Reading an antibody interface on SdhE, one substitution at a time

The target is SdhE, an FAD assembly factor from Suttonella, and the binder is an antibody Fv with a heavy and a light chain. Residues are numbered sequentially along each chain as shown.

Target sequence: MNPRLKWLCRRGMKELDLLMESYLQQDYPQASKARQVAFEKLLGYQDPLILDLLFGRERDADAEVQALIDILHDYQVAKAGE

Starting antibody: VH: QVQLVQSGAEVKKPGSSVKVSCKASGGNIYYLLLSWVRQAPGQGLEWMGWIYPRKGITNYAQKFQGRVIITADESSNTAYMELNSLKSEDTAVYYCAKMRVSPFLFDPLSRNVSLDIWGQGTMVTVSS VL: DIVLTQTPLSLPVSLGDQASISCRSSQSLVDSDGNSALHWYLQKPGQSPKLLIYKASKRESGVPDRFSGSGSGTDFTLKISRVEAEDLGVYFCSQPGKGLRITFGAGTKLELK

This is the structural model for those sequences.
């Protein structure tokens, strides 16, 4: 576990923290380098932009970041639908 | 803004099947969660199930489990609801509806799901 | 499963009346933010249902301010301050459950006396 990335996942909003930490723990170690770079880029965004992307109010021009947003949504739907 | 347009009315015999279509415009159906809801004449609303086409995930109401199949086709931007072994009590208007969902679904207490956009409905009449 | 009980099932009114419709949930609907996941739909005669109020009290875009939702936990109310002809129809409350499953109340028909 990269301690710097773990710290960056702590945004001070319970739901966002859980989502980011869950991806970092469960999927990031096995992700492609391109996906890992996209996650690190996403963590660098301000929270309002991250929320706009997650709510679908915006789409990112970076296709790798947008693919990650879609994957995060997929994961949550799968868990909620159980 | 997403719009949902459904296929036309159908008349069916008991024991047969019906497949109702729901075509989306103004958005890509692949990325939507869609519910099917029916309403028998003079009755209330009855939720049947939902689909998330991107992952092929479905969830069906227990009452319809084993009789309903909900599918989607990205190339035609269309969802489908197939109801098998039709009975006269399946006579109803069938709606597709877009689900508005929170992006934070891990916590059941933070869940927020509403049906914000509805198709026009499809009347299915089952009679001998 | 959560049961939603609406009262009354039929509400005869005159135009200009105040109307009040109740929805009671068999379980608390309070989320972690203190909001309640209870939604109201209006189905006008011959039309599809339309989302009217979400999260108990928030008006969907385009909904007139004479509609107000209130309540928390298990008891919810939809009020119409001055009924207009376009408000006639059937009102349904609804909530999401486990598995993103959706349940509806039986409906309240708002109709002219």
């Amino acid at each position: 576990m990269n301690p710097r990335l773990k710290w960056l996942c702590r945004r001070g909003m319970k739901e966002l923290d859980l989502l980011m930490e869950s991806y970092l723990q469960q999927d990031y170690p096995q992700a492609s380098k391109a996906r890992q770079v996209a996650f690190e880029k996403l963590l660098g965004y301000q929270d309002p932009l991250i929320l706009d992307l997650l709510f679908g109010r915006e789409r990112d021009a970076d296709a790798e970041v947008q693919a990650l947003i879609d994957i995060l949504h997929d994961y949550q739907v799968a868990k909620a639908g159980e | 803004q997403v719009q949902l347009v459904q296929s036309g009315a159908e008349v069916k015999k008991p024991g047969s099947s019906v497949k109702v279509s729901c075509k989306a415009s103004g958005g890509n159906i692949y990325y939507l969660l869609l519910s099917w809801v029916r309403q028998a004449p003079g009755q209330g609303l009855e939720w049947m199930g939902w689909i998330y086409p991107r992952k092929g995930i479905t969830n069906y109401a227990q009452k319809f489990q084993g009789r309903v199949i909900i599918t989607a086709d990205e190339s035609s931007n269309t969802a489908y609801m197939e109801l098998n072994s039709l009975k006269s009590e399946d006579t109803a208007v069938y709606y597709c509806a877009k689900m508005r969902v929170s992006p934070f679904l891990f916590d059941p207490l933070s869940r927020n799901v509403s049906l914000d956009i509805w198709g026009q409905g499809t009347m299915v009449t089952v009679s001998s | 499963d959560i049961v939603l009980t609406q009262t009354p099932l039929s509400l005869p009114v005159s135009l200009g009346d105040q109307a009040s419709i109740s929805c009671r949930s068999s379980q608390s609907l309070v989320d972690s933010d203190g909001n309640s996941a209870l939604h109201w739909y209006l189905q006008k005669p011959g039309q599809s249902p339309k989302l009217l109020i979400y999260k108990a009290s928030k008006r969907e875009s385009g909904v007139p301010d004479r509609f107000s939702g209130s309540g928390s936990g298990t008891d919810f109310t939809l009020k119409i301050s001055r009924v207009e002809a376009e408000d006639l129809g059937v009102y349904f409350c609804s909530q999401p459950g486990k598995g993103l499953r959706i349940t509806f109340g039986a409906g309240t028909k708002l109709e002219l006396k």

Every structure and every outcome here is computed; none has been tested in the laboratory.

Begin with heavy Tyr52, in CDR-H2. It lies against target His73, Asp74 and Val77 and hydrogen-bonds to Asp74. Heavy Arg111, in CDR-H3, has no steady target contact. So if I introduce Y52S + R111K, does binding go down? Yes, it is predicted to drop a long way, and the starting antibody remains the working design. The model finds no reliable placement for this mutant. Serine lacks tyrosine's size and aromatic ring, which may matter here, but the paired substitutions can't be separated.

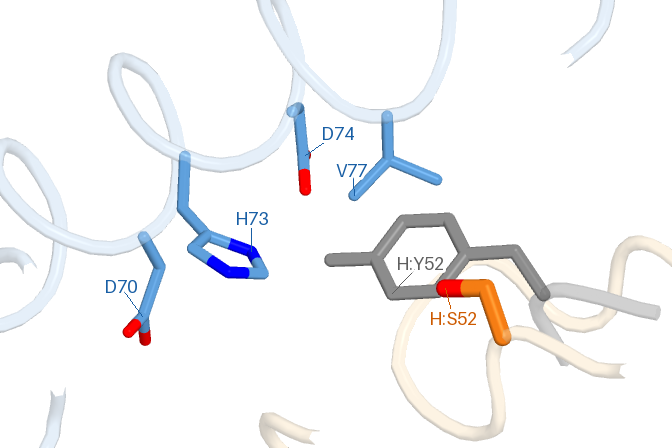
Close-up of heavy Y52S near target Asp70, His73, Asp74 and Val77, with the old side chain in gray, the new one in orange and target residues in blue. These views use one predicted model apiece and draw its polar contacts as dashes; some don't hold up in repeat predictions, and the text doesn't count them.

Heavy Leu33, in CDR-H1, rests against target Val77. Is binding gained or reduced with L33R? Reduced, and by a large margin in the prediction, so Leu33 stays. No dependable pose emerges. A likely reason is that arginine brings a positive charge to a spot where leucine met another hydrophobic side chain.

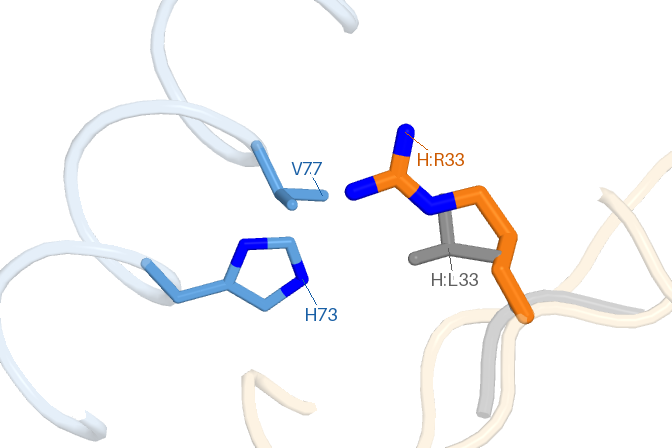
Close-up of heavy L33R, laid onto the earlier design's pose, with target His73 and Val77.

Heavy Lys55, in CDR-H2, sits against target Asp74, while heavy Val101, in CDR-H3, only grazes His73. Is K55N + V101N likely to strengthen binding? No, the mutant is predicted to bind far more weakly, and neither substitution is kept. Its position on the target can't be modelled with confidence. Losing lysine's positive charge beside Asp74 could contribute, though the asparagine at 101 may be responsible instead.

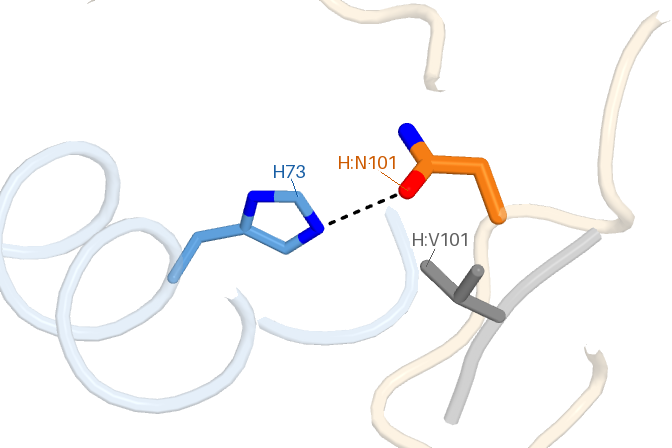
Close-up of heavy V101N beside target His73.

Now look at heavy Phe104, in CDR-H3. It reaches seven target residues: Met13, Glu15, Leu16, Leu19, Leu51, Leu54 and Phe55. How would F104T change the interaction with the target? It would weaken it severely, according to the model, so the working design keeps its phenylalanine. The mutant has no trustworthy pose. Threonine is smaller and more polar, and probably fills this largely hydrophobic site poorly.

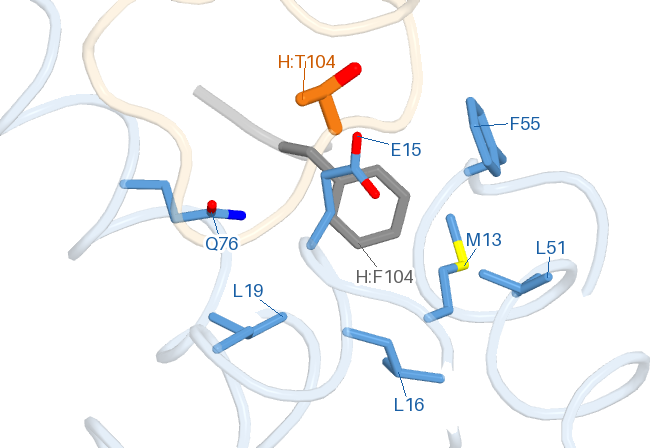
Close-up of heavy F104T, laid onto the earlier design's pose, with target Met13, Glu15, Leu16, Leu19, Leu51, Phe55 and Gln76.

Return to heavy Tyr52, with its contacts to His73, Asp74 and Val77, and add heavy Phe106. This CDR-H3 residue touches target Leu19, Ser22, Tyr75, Gln76 and Lys79. If I introduce Y52F + F106Y, does binding go down? Yes, the computed drop is large, and both original residues stay. Again the model can't settle the complex. Phenylalanine lacks the hydroxyl that tyrosine can use in hydrogen bonding, a possible cost near Asp74, but the result doesn't say which substitution does the harm.

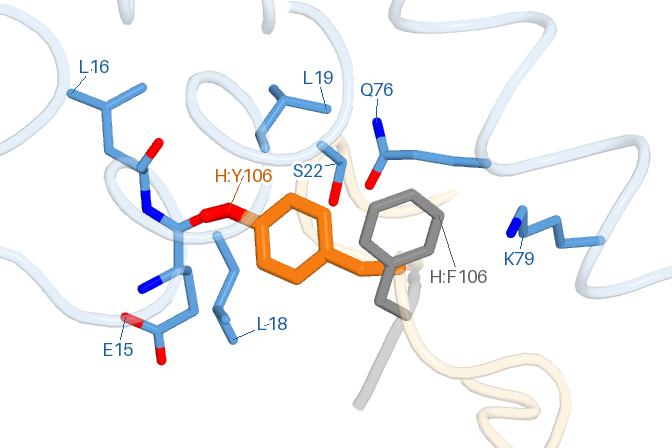
Close-up of heavy F106Y with target Glu15, Leu16, Leu18, Leu19, Ser22, Gln76 and Lys79.

What if heavy Phe104 stays hydrophobic but loses its ring? The old residue still has the same seven neighbors, from Met13 to Phe55. Is binding gained or reduced with F104L? Reduced, with a large predicted loss, and Phe104 remains in place. No convincing pose is found. Since leucine is hydrophobic too, polarity can't be the whole story at this position; phenylalanine's greater size and aromatic ring probably count.

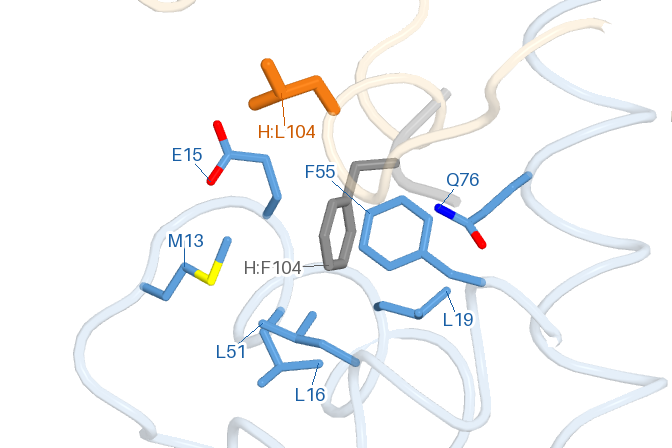
Close-up of heavy F104L with target Met13, Glu15, Leu16, Leu19, Leu51, Phe55 and Gln76.

Heavy Phe106 still touches Leu19, Ser22, Tyr75, Gln76 and Lys79 on the target. Is F106I, alone this time, likely to strengthen binding? Yes, the prediction is plainly better, and this mutant becomes the working design. Ile106 meets target Leu18, Tyr75 and Gln76, and its backbone hydrogen-bonds to Gln76. Nearby, heavy Asp107 now touches Leu18 and light Ser32 hydrogen-bonds to Glu15, while heavy Leu105 loses Ala80. The smaller, nonaromatic side chain may simply fit better here.

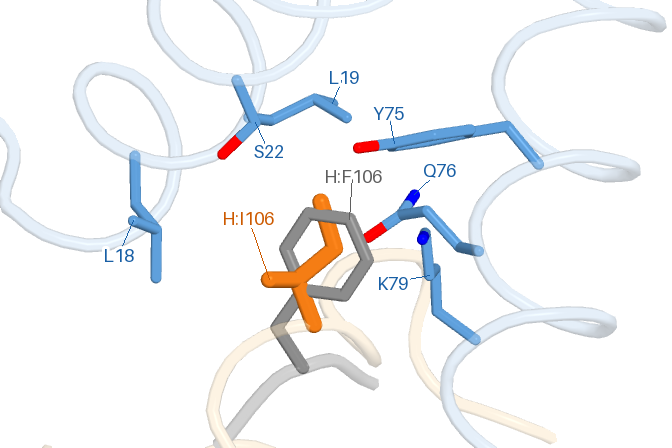
Close-up of heavy F106I with target Leu18, Leu19, Ser22, Tyr75, Gln76 and Lys79.

Heavy Asn59, in CDR-H2, uses its side chain to hydrogen-bond to the backbone of target Gly81. How would N59R change the interaction with the target? It would weaken it, the model suggests, so Asn59 stays. Arg59 keeps a hydrogen bond to Gly81's backbone, so that contact doesn't explain the result. Elsewhere, heavy Leu105 loses Val77, and heavy Ile106 and Asp107 both lose Leu18. Arginine's extra bulk may disturb the fit.

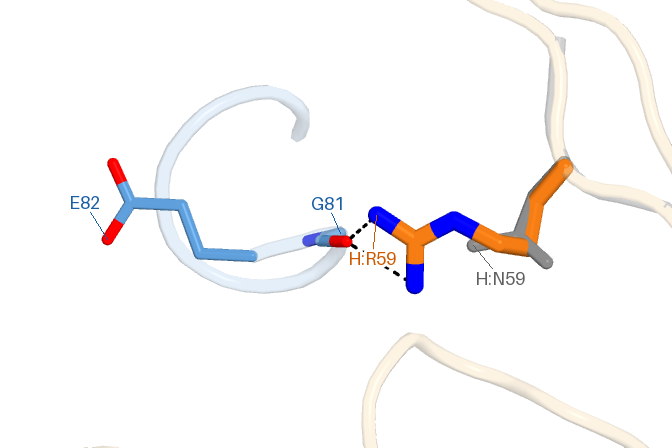
Close-up of heavy N59R, with the old binder laid onto the new pose, near target Gly81 and Glu82.

Heavy Tyr52 continues to touch His73, Asp74 and Val77 and to hydrogen-bond to Asp74. So if I introduce Y52A, with no other substitution, does binding go down? Yes, far down in the prediction, and the working design is unchanged. The mutant yields no reliable pose. Alanine has neither the ring nor the hydroxyl, so the loss probably reflects the missing tyrosine contacts.

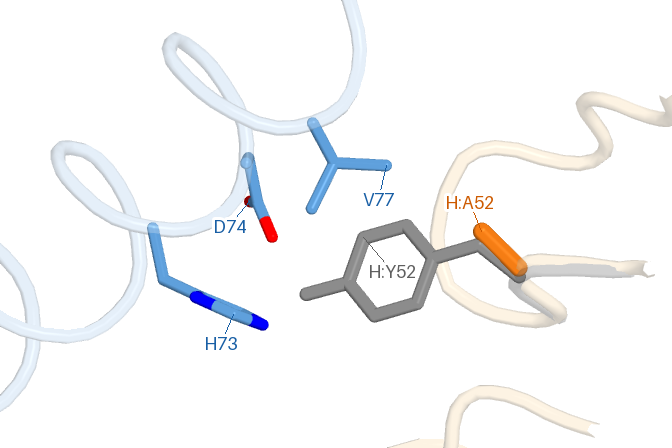
Close-up of heavy Y52A, laid onto the earlier design's pose, with target His73, Asp74 and Val77.

Heavy Lys55 lies against target Asp74. Heavy Pro103, in CDR-H3, touches Leu54 and Phe55, and its backbone hydrogen-bonds to Gln76. Is binding gained or reduced with K55R + P103M? Reduced, and heavily by the model's estimate; neither substitution is carried forward. The pose is too uncertain to read new contacts. Arginine keeps the positive charge and methionine is still hydrophobic, so charge and polarity don't explain the loss, and the pair hides which change matters.

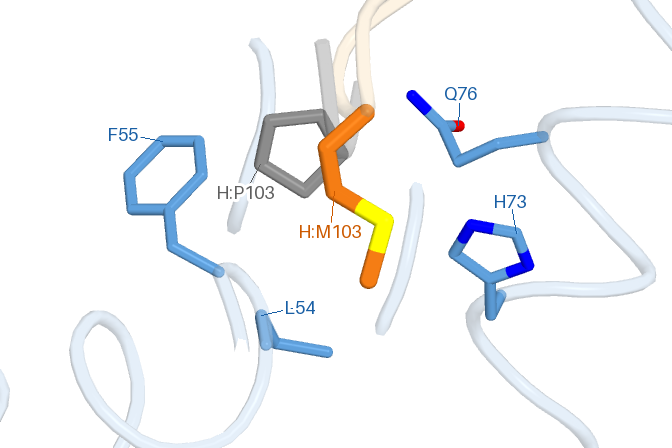
Close-up of heavy P103M with target Leu54, Phe55, His73 and Gln76.

Heavy Val101 has only a marginal contact with target His73. Is V101K likely to strengthen binding? No, the prediction is much weaker binding, so valine remains. The model offers no firm placement. Lysine is longer and positively charged, which may not suit this spot, but so slight an original contact doesn't account for so large a loss.

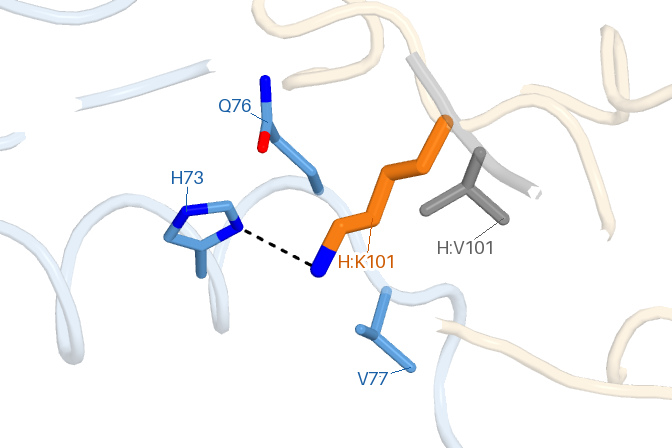
Close-up of heavy V101K with target His73, Gln76 and Val77.

Heavy Ile29, in CDR-H1, has no steady contact with the target. How would I29S change the interaction with the target? It would strengthen it, by a plain predicted margin, and the mutant becomes the working design. Ser29 makes no steady contact either. Around it, the heavy Asn28 side chain hydrogen-bonds to the backbone of Gly56, Tyr30 meets Arg59 and Tyr31 reaches Phe55, while Phe104 loses Phe55. The benefit looks indirect, perhaps because a small polar residue lets the loop settle differently.

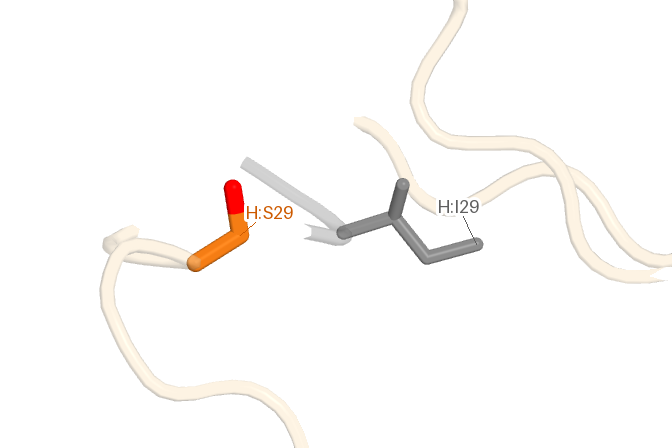
Close-up of heavy I29S, with the old binder laid onto the new pose and no target residue near enough to be drawn.

In this design, heavy Tyr52 hydrogen-bonds to both His73 and Asp74 and also touches Val77. If I introduce Y52E, does binding go down? Yes, it is predicted to drop, though less drastically than with Y52A, and Tyr52 is retained. Glu52 still touches Val77, but its negative charge now sits close to that of Asp74. Repulsion there is a likely reason.

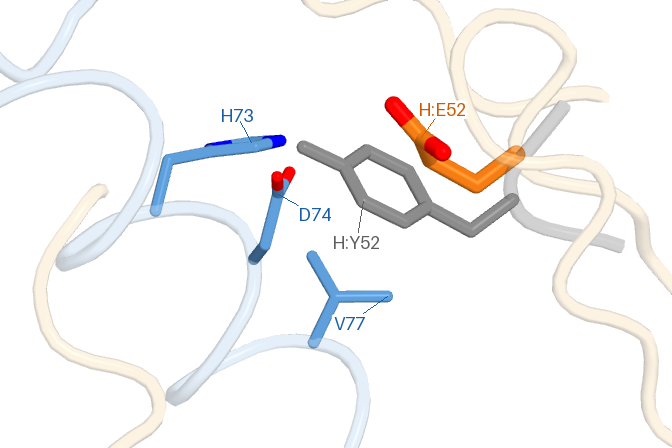
Close-up of heavy Y52E with target His73, Asp74 and Val77.

Heavy Tyr30, in CDR-H1, touches target Arg59; light Leu29, in CDR-L1, has no steady target contact. Is binding gained or reduced with heavy Y30R + light L29Y? Gained, plainly, in the prediction, and both substitutions enter the working design. Arg30 forms a salt bridge with Asp70, despite lying near the like-charged Arg59. Light Tyr29 still has no steady contact. The new salt bridge may help, but the share due to each substitution is unknown.

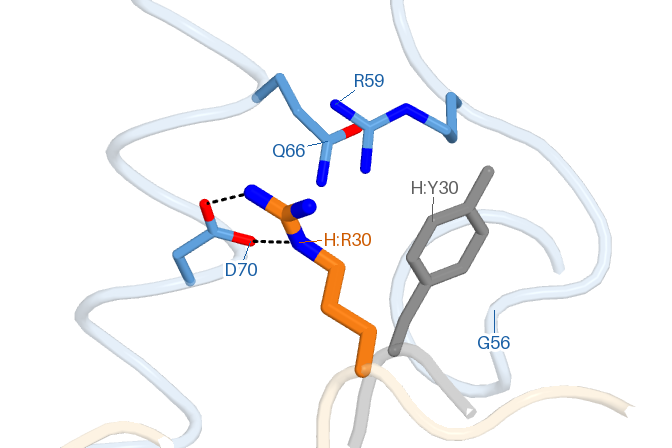
Close-up of heavy Y30R with target Gly56, Arg59, Gln66 and Asp70.

Light Leu100, in CDR-L3, lies against target Ala80. Is L100H likely to strengthen binding? No, it probably weakens it greatly, and leucine stays. His100 still touches Ala80, but heavy Leu33 loses Val77 and heavy Arg111 loses Ala80. Histidine is more polar than leucine, which may suit this hydrophobic neighbor less well, though the contacts don't fully explain the size of the loss.

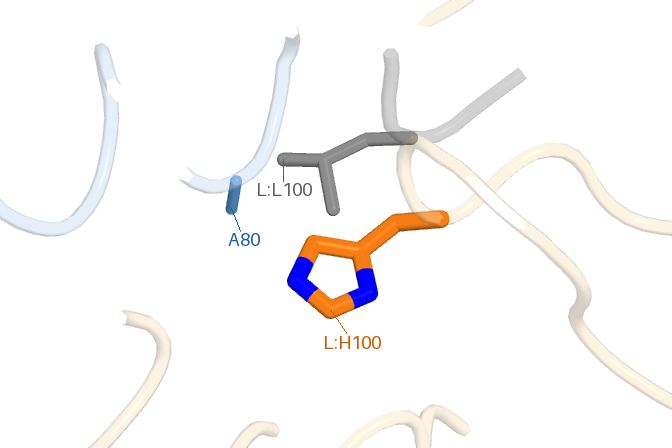
Close-up of light L100H beside target Ala80.

Heavy Ile57, in CDR-H2, rests on target Ala78. How would I57R change the interaction with the target? It likely wouldn't: the prediction is about level, and the working design keeps isoleucine. Arg57 touches both Val77 and Ala78, so the added contact may offset the cost of placing a charge beside hydrophobic side chains.

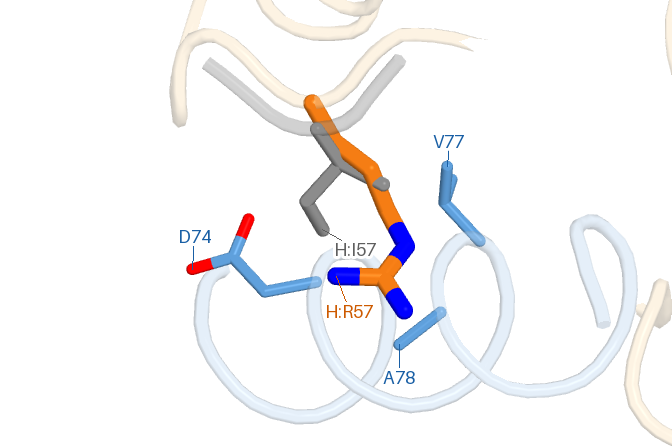
Close-up of heavy I57R with target Asp74, Val77 and Ala78.

Light Ser32, in CDR-L1, hydrogen-bonds to target Glu15. So if I introduce light S32N, does binding go down? No, it is predicted to hold about steady, and Ser32 stays. Asn32 rests against Glu15 without the recorded hydrogen bond. Both side chains are small and polar, which may be why the swap matters little.

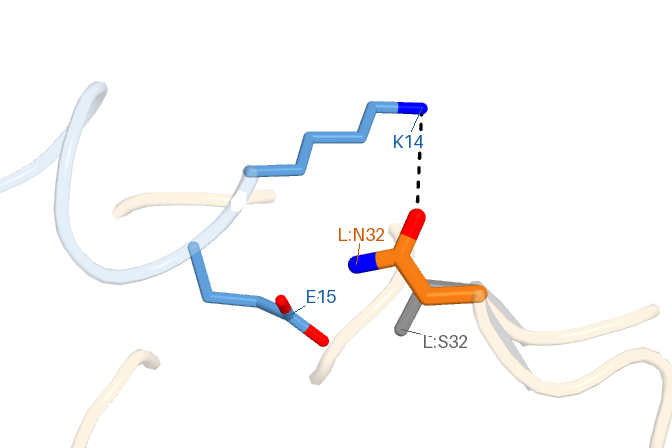
Close-up of light S32N with target Lys14 and Glu15.

The best design overall therefore carries heavy I29S, Y30R and F106I plus light L29Y, and is predicted to bind far better than the starting antibody.

Final antibody: VH: QVQLVQSGAEVKKPGSSVKVSCKASGGNSRYLLLSWVRQAPGQGLEWMGWIYPRKGITNYAQKFQGRVIITADESSNTAYMELNSLKSEDTAVYYCAKMRVSPFLIDPLSRNVSLDIWGQGTMVTVSS VL: DIVLTQTPLSLPVSLGDQASISCRSSQSYVDSDGNSALHWYLQKPGQSPKLLIYKASKRESGVPDRFSGSGSGTDFTLKISRVEAEDLGVYFCSQPGKGLRITFGAGTKLELK

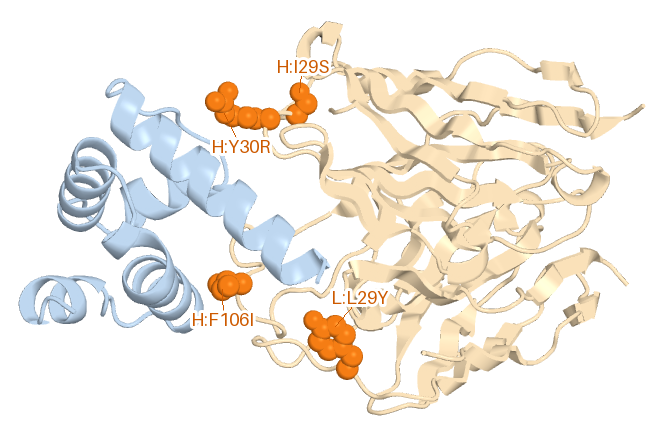
The whole final complex, with the target in pale blue, the binder in pale orange and the side chains that differ from the start as orange spheres.

What does this target want from a binder? The predictions favor a large aromatic residue at heavy 104, where phenylalanine meets a broad hydrophobic patch and both leucine and threonine do far worse. At heavy 106 they favor isoleucine over phenylalanine; tyrosine there was tried only alongside Y52F, so its own effect is open. Heavy 33 and light 100 suit leucine, beside Val77 and Ala80: avoid arginine at the first and histidine at the second.

Along the target's acidic residues, keep heavy Tyr52, since alanine and glutamate both weaken predicted binding, and avoid adding negative charge near Asp74. Positive charge looks suitable facing Asp70 and Asp74, where the final model places salt bridges from heavy Arg30 and Arg54. That is tentative, because Y30R arrived with a light-chain change and Arg54 was never varied. Lys55 and Pro103 are also best left alone for now, as their substitutions were tested only in pairs.

Asparagine is favored over arginine at heavy 59, and valine over lysine at heavy 101. Heavy 57 and light 32 appear tolerant of the changes tried. Finally, heavy 29 shows that a residue without target contact can still matter: there, serine is favored over isoleucine.